Side-chain replacements in a minibinder against a DUF2384 protein

The target was a DUF2384 domain-containing protein from Balneolaceae, possibly one domain of it.

Target sequence: MSNKKDQTYPTRTGEEHSFKAEEPFISWDLAKAASVVHTGIHTTILQTIQNRLNISRLELSELLLVSPRTLDRRKKEELLPADESERSYRVARLTDLAAEVTGSMEKASEWFKKSNYALGNKTPLEMMRTEPGARLVERTLNQIRHGIPV

Starting binder: SREELEAEIERLEDEIVRYIVERALEGGISKIELIEESIERVRRSSELSEEIKRELIEMLEELREAARAI

A model of the two together, with the target as the first chain:
Amino acid sequence: MSNKKDQTYPTRTGEEHSFKAEEPFISWDLAKAASVVHTGIHTTILQTIQNRLNISRLELSELLLVSPRTLDRRKKEELLPADESERSYRVARLTDLAAEVTGSMEKASEWFKKSNYALGNKTPLEMMRTEPGARLVERTLNQIRHGIPV
Amino acid sequence: SREELEAEIERLEDEIVRYIVERALEGGISKIELIEESIERVRRSSELSEEIKRELIEMLEELREAARAI
């Protein structure tokens, strides 16, 4: 039995996983995150990201830097390769942070889709497509969390 | 083999997607322009088989349609 937040983590088998509201990737300890990314995150994380952000298959492929064909194939496999696991974990973690900052996953989804002055009038979703952009998104969320007007 | 061909197509497709996304974020050229440039580059390639060209162009056309819908 996990802690009282009912956490269910991606593992090597998809049939034993379920996602509950507010699956907190941000709460993974560093050793667990490193291990899971290295061995591969279960492909159910793809559906989690797509549902959290309410985005299309093509938008998801761009977020993960893979073609739509690759994305379709991954959904039929059990584990993502390490690089796609790292990108998926990064995105999922930022959705948890944004939900905390904005008050709900629904508000986080909307926040990701709106142009943001702090991001040069690009959307957070757009910026997350690269590692440096994801760092800027995280910085922006932390500034909001700490009461810094942006 | 077929498996090797499919893996090569997948790698090329992923590389193209990565290029388009990263270059568009830098600014100065739109995603649609990058997609169209990529289609032309694939068409002119002397090193890609016709089967690989067809698959790459099919993907790029899908990306272009999605970009136009936005």

All structures and binding effects described here were predicted by computation, not measured in a laboratory.

The first round made E55R and L63D in the starting binder, where E55 formed a salt bridge with target R69 and L63 grazed target L58, E62 and P68. Predicted binding was far weaker. No reliable pose emerged, but both replacements plausibly introduced repulsion, against target R69 and E62 respectively.

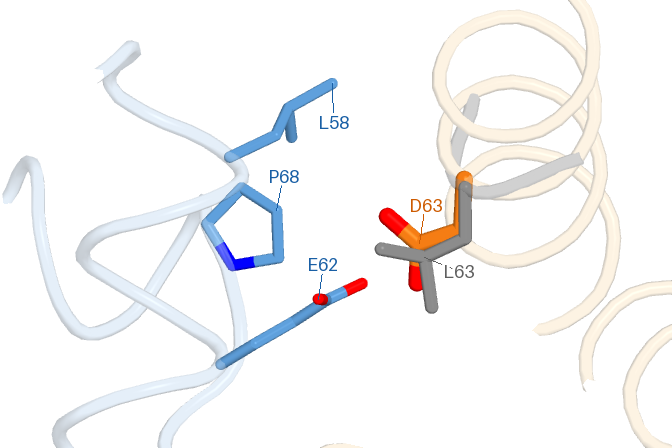
L63D, overlaid on the baseline pose near target L58, E62 and P68, with the old side chain gray, the new one orange and target residues blue. Here and below, any dashes link polar atoms that lie close in one sampled model; the discussion ignores those that don't recur across predictions.

Round two combined E13L and V17A. E13 had hydrogen-bonded to target S67 and paired with R69, while V17 lay against target L65, V66 and S67. The pair was predicted to impair binding severely. The variant could not be placed with confidence, perhaps because it gave up both a charge pair and nonpolar packing.

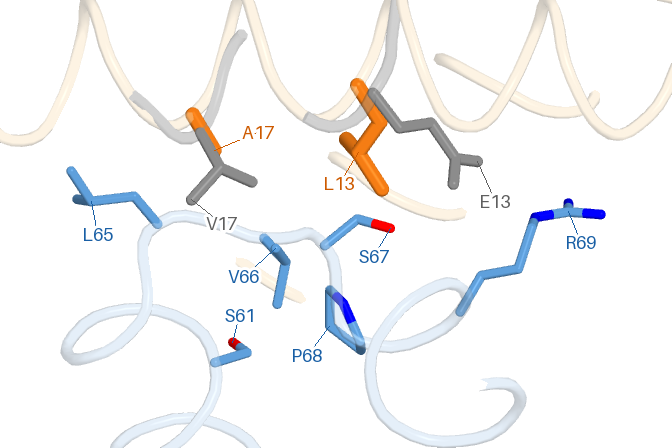
V17A and E13L, overlaid on the baseline pose near target L65, V66, S67 and R69.

Next came E22V and L63W. E22 had only brushed target L65 and T130, and L63 sat loosely by target L58, E62 and P68. Together they were predicted to improve binding, and became part of the baseline. V22 hardly reached the target, whereas W63 packed against L58 and E62 and hydrogen-bonded to the latter, making the tryptophan the likelier contributor.

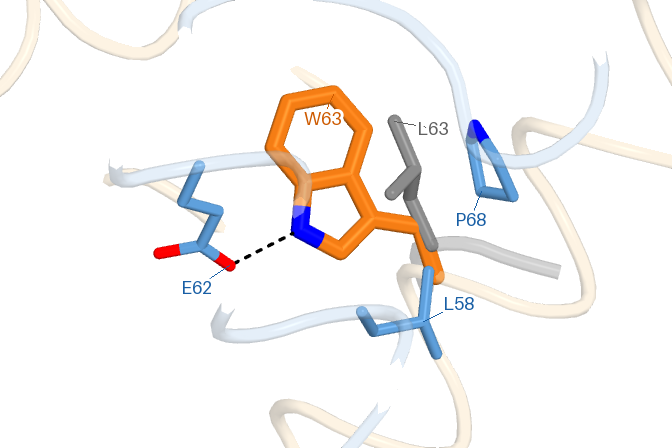
L63W beside target L58, E62 and P68.

Round four made R18M, L25I, E55Q and E62A. R18 had rested on target L65 near R87, L25 on T130, and E55 had paired with R69; binder E62 made only glancing contacts. The set was predicted to destabilize the complex. M18 still met L65 and A62 remained peripheral, but I25 barely reached T130 and Q55 reduced the salt bridge to a hydrogen bond. Either loss could have mattered.

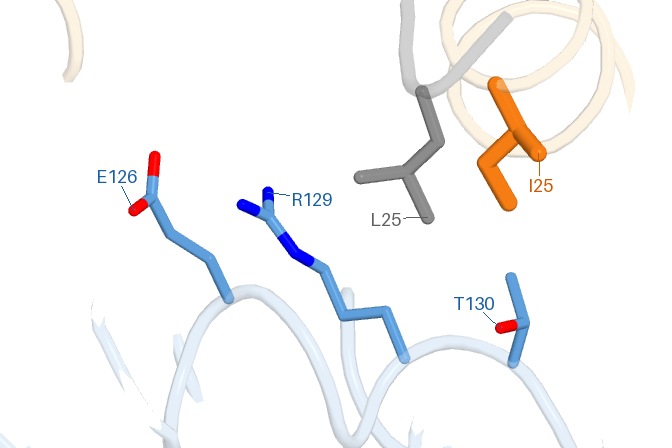
L25I beside target E126, R129 and T130.

Round five brought D14N, E55W, E62Y and W63K. D14 had packed against target V66 and T70, hydrogen-bonding to the S67 backbone and to S67 and T70. E55 held target R69, binder E62 skimmed R57 and L58, and W63 covered target L58 and E62. Predicted binding became much weaker, with no dependable pose. Asparagine may be a poorer acceptor for that hydrogen-bond network, though four replacements left the cause open.

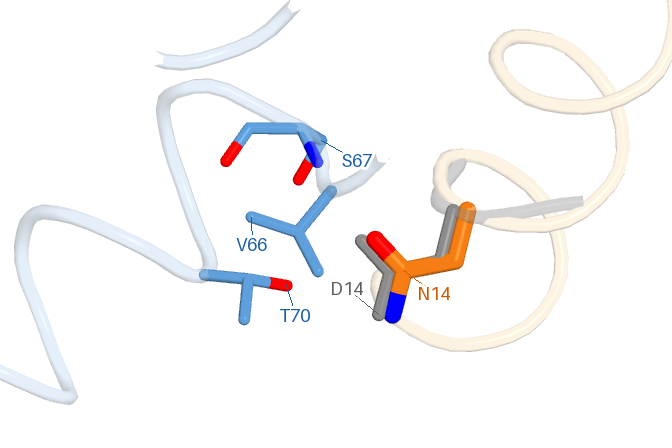
D14N, overlaid on the baseline pose near target V66, S67 and T70.

In round six, K31L and W63L altered two partners of target E62: the lysine had formed a salt bridge with it, and the tryptophan a hydrogen bond. This was predicted to be very harmful. L31 scarcely touched that glutamate, L63 packed on target P68 instead, and D14 lost a hydrogen bond to S67. Leaving the glutamate without either polar partner probably hurt.

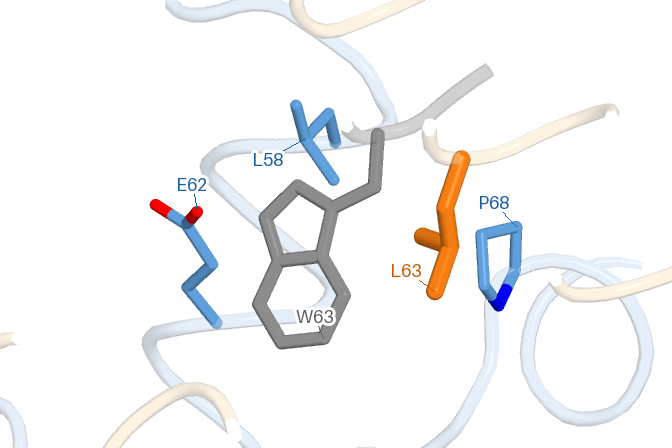
W63L beside target L58, E62 and P68.

Round seven tried D14H and V21F. D14 had bonded to target S67 and T70, and V21 nestled against target E62, L65 and R129. The replacements were predicted to diminish binding sharply. No convincing pose was found; the rings may have been too bulky for sites that suited short side chains.

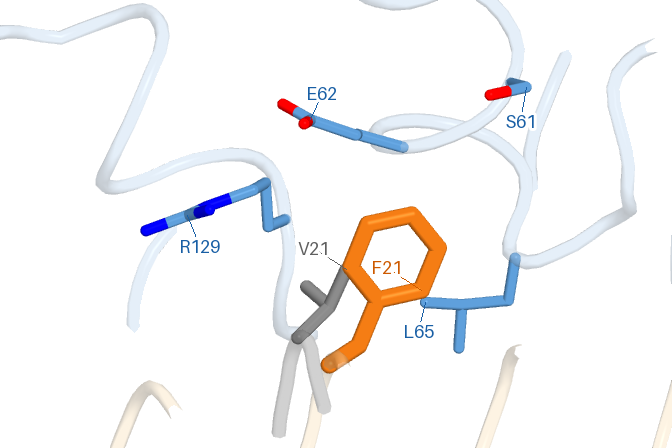
V21F beside target S61, E62, L65 and R129.

Round eight made E13T, L25T, K31F and E62G. E13 and K31 had paired with target R69 and E62 respectively, L25 touched T130, and binder E62 lay at the margin. The complex was predicted to be greatly destabilized, and its geometry was uncertain. Two salt bridges were no longer possible, and glycine may also have loosened the binder's third helix.

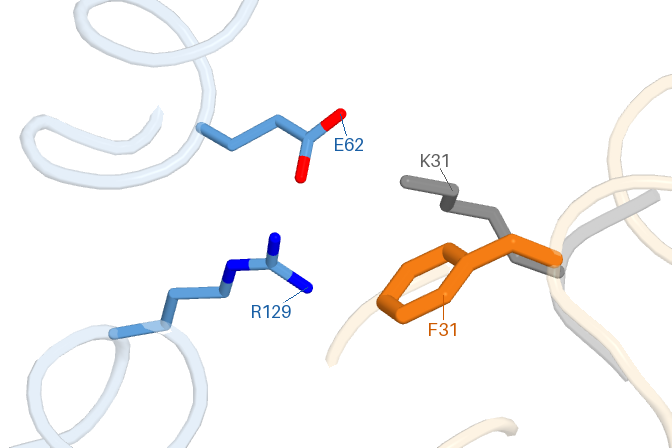
K31F, overlaid on the baseline pose near target E62 and R129.

Round nine combined E3A, V22E, L25W and E62S. Of the old residues, only L25 packed against the target, at T130; V22 and E62 grazed it, and E3 made no lasting contact. The combination was predicted to boost binding and became the baseline. W25 spread across target M127, T130, P132 and G133, while the other three stayed marginal or out of contact. The broad indole covering this largely nonpolar patch seemed the best explanation.

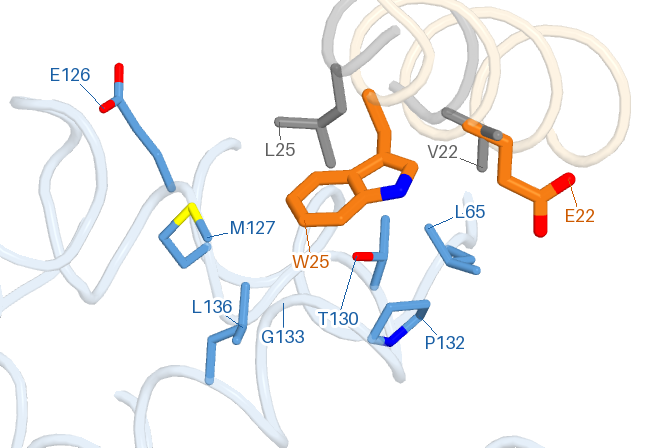
L25W and V22E with target L65, M127, T130, P132 and G133.

Round ten made W25L and W63L, replacing the tryptophans on the target's M127 patch and on its L58 and E62. Predicted binding was far weaker. L25 reached only target K122 and T130, and L63 only L58, so the smaller side chains probably covered too little surface. Their separate costs could not be told apart.

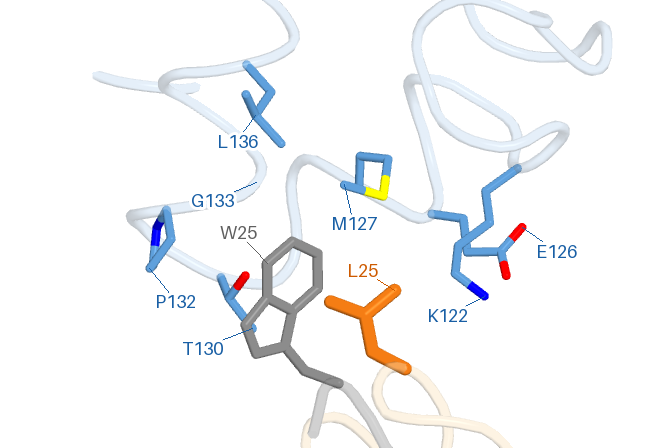
W25L beside target K122, M127, T130, P132 and G133.

V17A and R18N followed in round eleven. V17 had packed along target L65 to S67, and R18 sat near the like-charged target R87. The pair was predicted to impair binding heavily and gave no trustworthy pose. Since R18 offered little obvious attraction, suspicion fell on alanine being too small at 17, as in round two, although it was never tested alone.

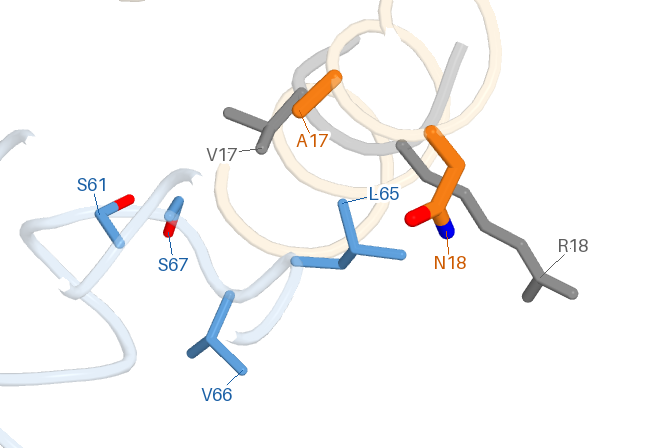
V17A and R18N with target S61, L65, V66 and S67.

Round twelve made E10Q and E13D. E10 had lain against target R69 and T70 and paired with R73; E13 engaged S67 and R69. These conservative replacements were predicted to destabilize the complex substantially. The binder shifted, Q10 barely met R73 and R74, and D13 hydrogen-bonded to S67 and T70 without its bridge to R69. Both charge and reach apparently mattered for holding these arginines.

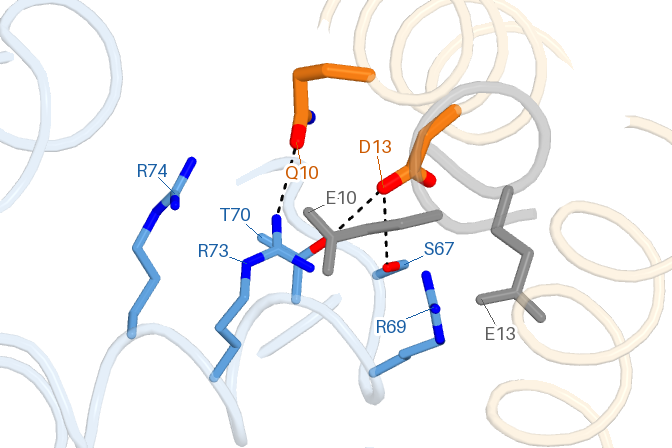
E13D and E10Q with target S67, R69, T70, R73 and R74.

In round thirteen, M59L and W63L replaced a methionine resting on target P68 and the tryptophan against target L58 and E62. The pair was predicted to be helpful and entered the baseline. Both leucines kept that packing, although the hydrogen bond to target E62 disappeared and E13 lost contact with S67. The contacts did not explain the gain. Still, leucine at 63 was evidently acceptable here, which suggested that its partner replacements mattered in rounds six and ten.

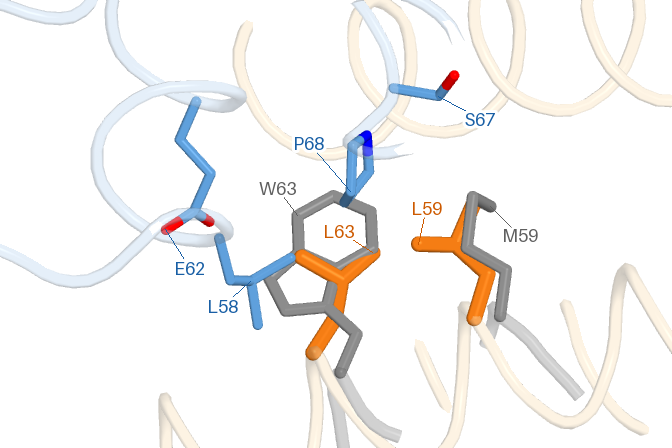
W63L and M59L with target L58, E62, S67 and P68.

Round fourteen paired R18Y with K31H. R18 had been close to target R87, and K31 bridged to target E62 near R129. Predicted binding fell steeply. Y18 gained packing on target L65, but H31 merely brushed R129. As in round six, losing the lysine's salt bridge was a likely cause.

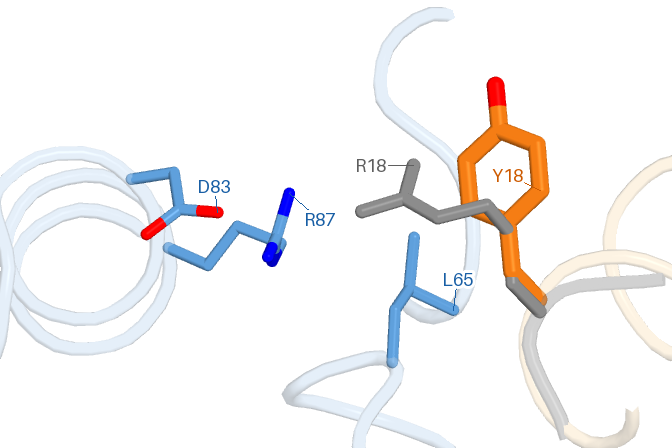
R18Y beside target L65, D83 and R87.

Round fifteen made E13D and L59A, where E13 had paired with target R69 and L59 leaned on P68. This was predicted to be strongly harmful, and no pose was well defined. Both shortened side chains may have fallen short of their partners.

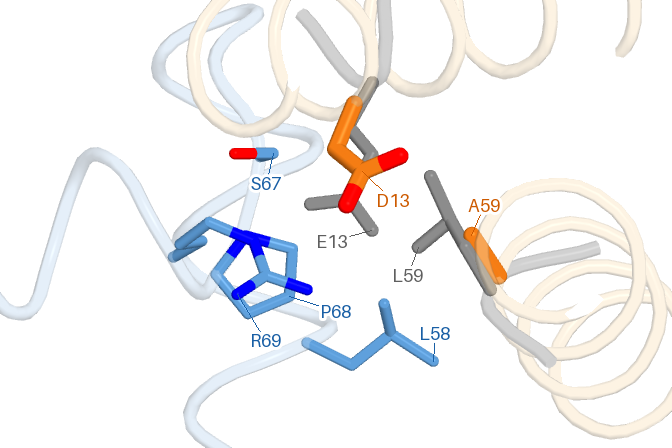
E13D and L59A, overlaid on the baseline pose near target S67, P68 and R69.

Round sixteen tried W25I and I70D. W25 had covered target M127, T130, P132 and G133, while binder I70 just touched R129. The replacements were predicted to diminish binding. I25 retained only T130 and D70 made no stable contact, again pointing to the value of a large ring at 25.

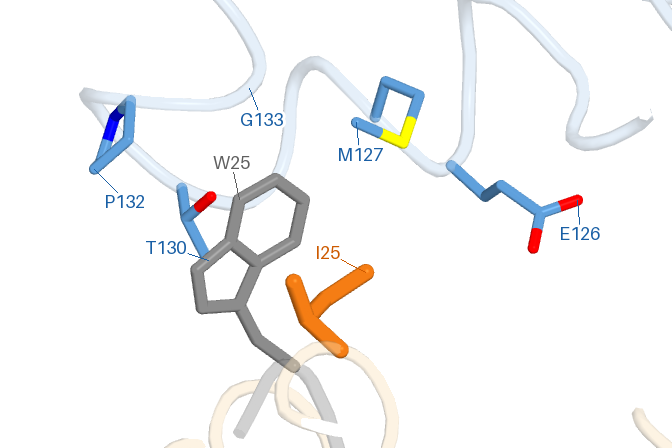
W25I beside target M127, T130, P132 and G133.

The best design came from round thirteen, with a confidently modelled interface and far stronger predicted binding than the start. It carried E3A, L25W, M59L and E62S, positions 22 and 63 having returned to their original residues.

Final binder: SRAELEAEIERLEDEIVRYIVERAWEGGISKIELIEESIERVRRSSELSEEIKRELIELLESLREAARAI

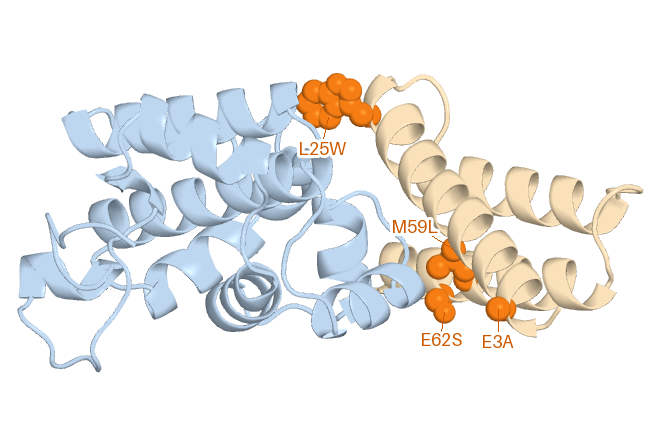
The final complex, with the target pale blue, the binder pale orange and side chains that differ from the start as orange spheres.

For this target, the predictions favored acidic side chains facing its arginines and hydroxyls: binder E10 for R73, E13 and E55 for R69, and D14 for S67 and T70. They favored compact nonpolar V17 and V21 around target L65, tryptophan at 25 over the M127, T130, P132 and G133 patch, and lysine at 31 opposite target E62. Leucine at 59 suited target P68, and either leucine or tryptophan at 63 could cover L58, depending on the other replacements.

The predictions argued against neutralizing or shortening the acids, removing K31, shrinking 17, 25 or 59, enlarging 14 or 21, and placing a charge at 63. Because every round changed several residues, these preferences remain inferences from combinations.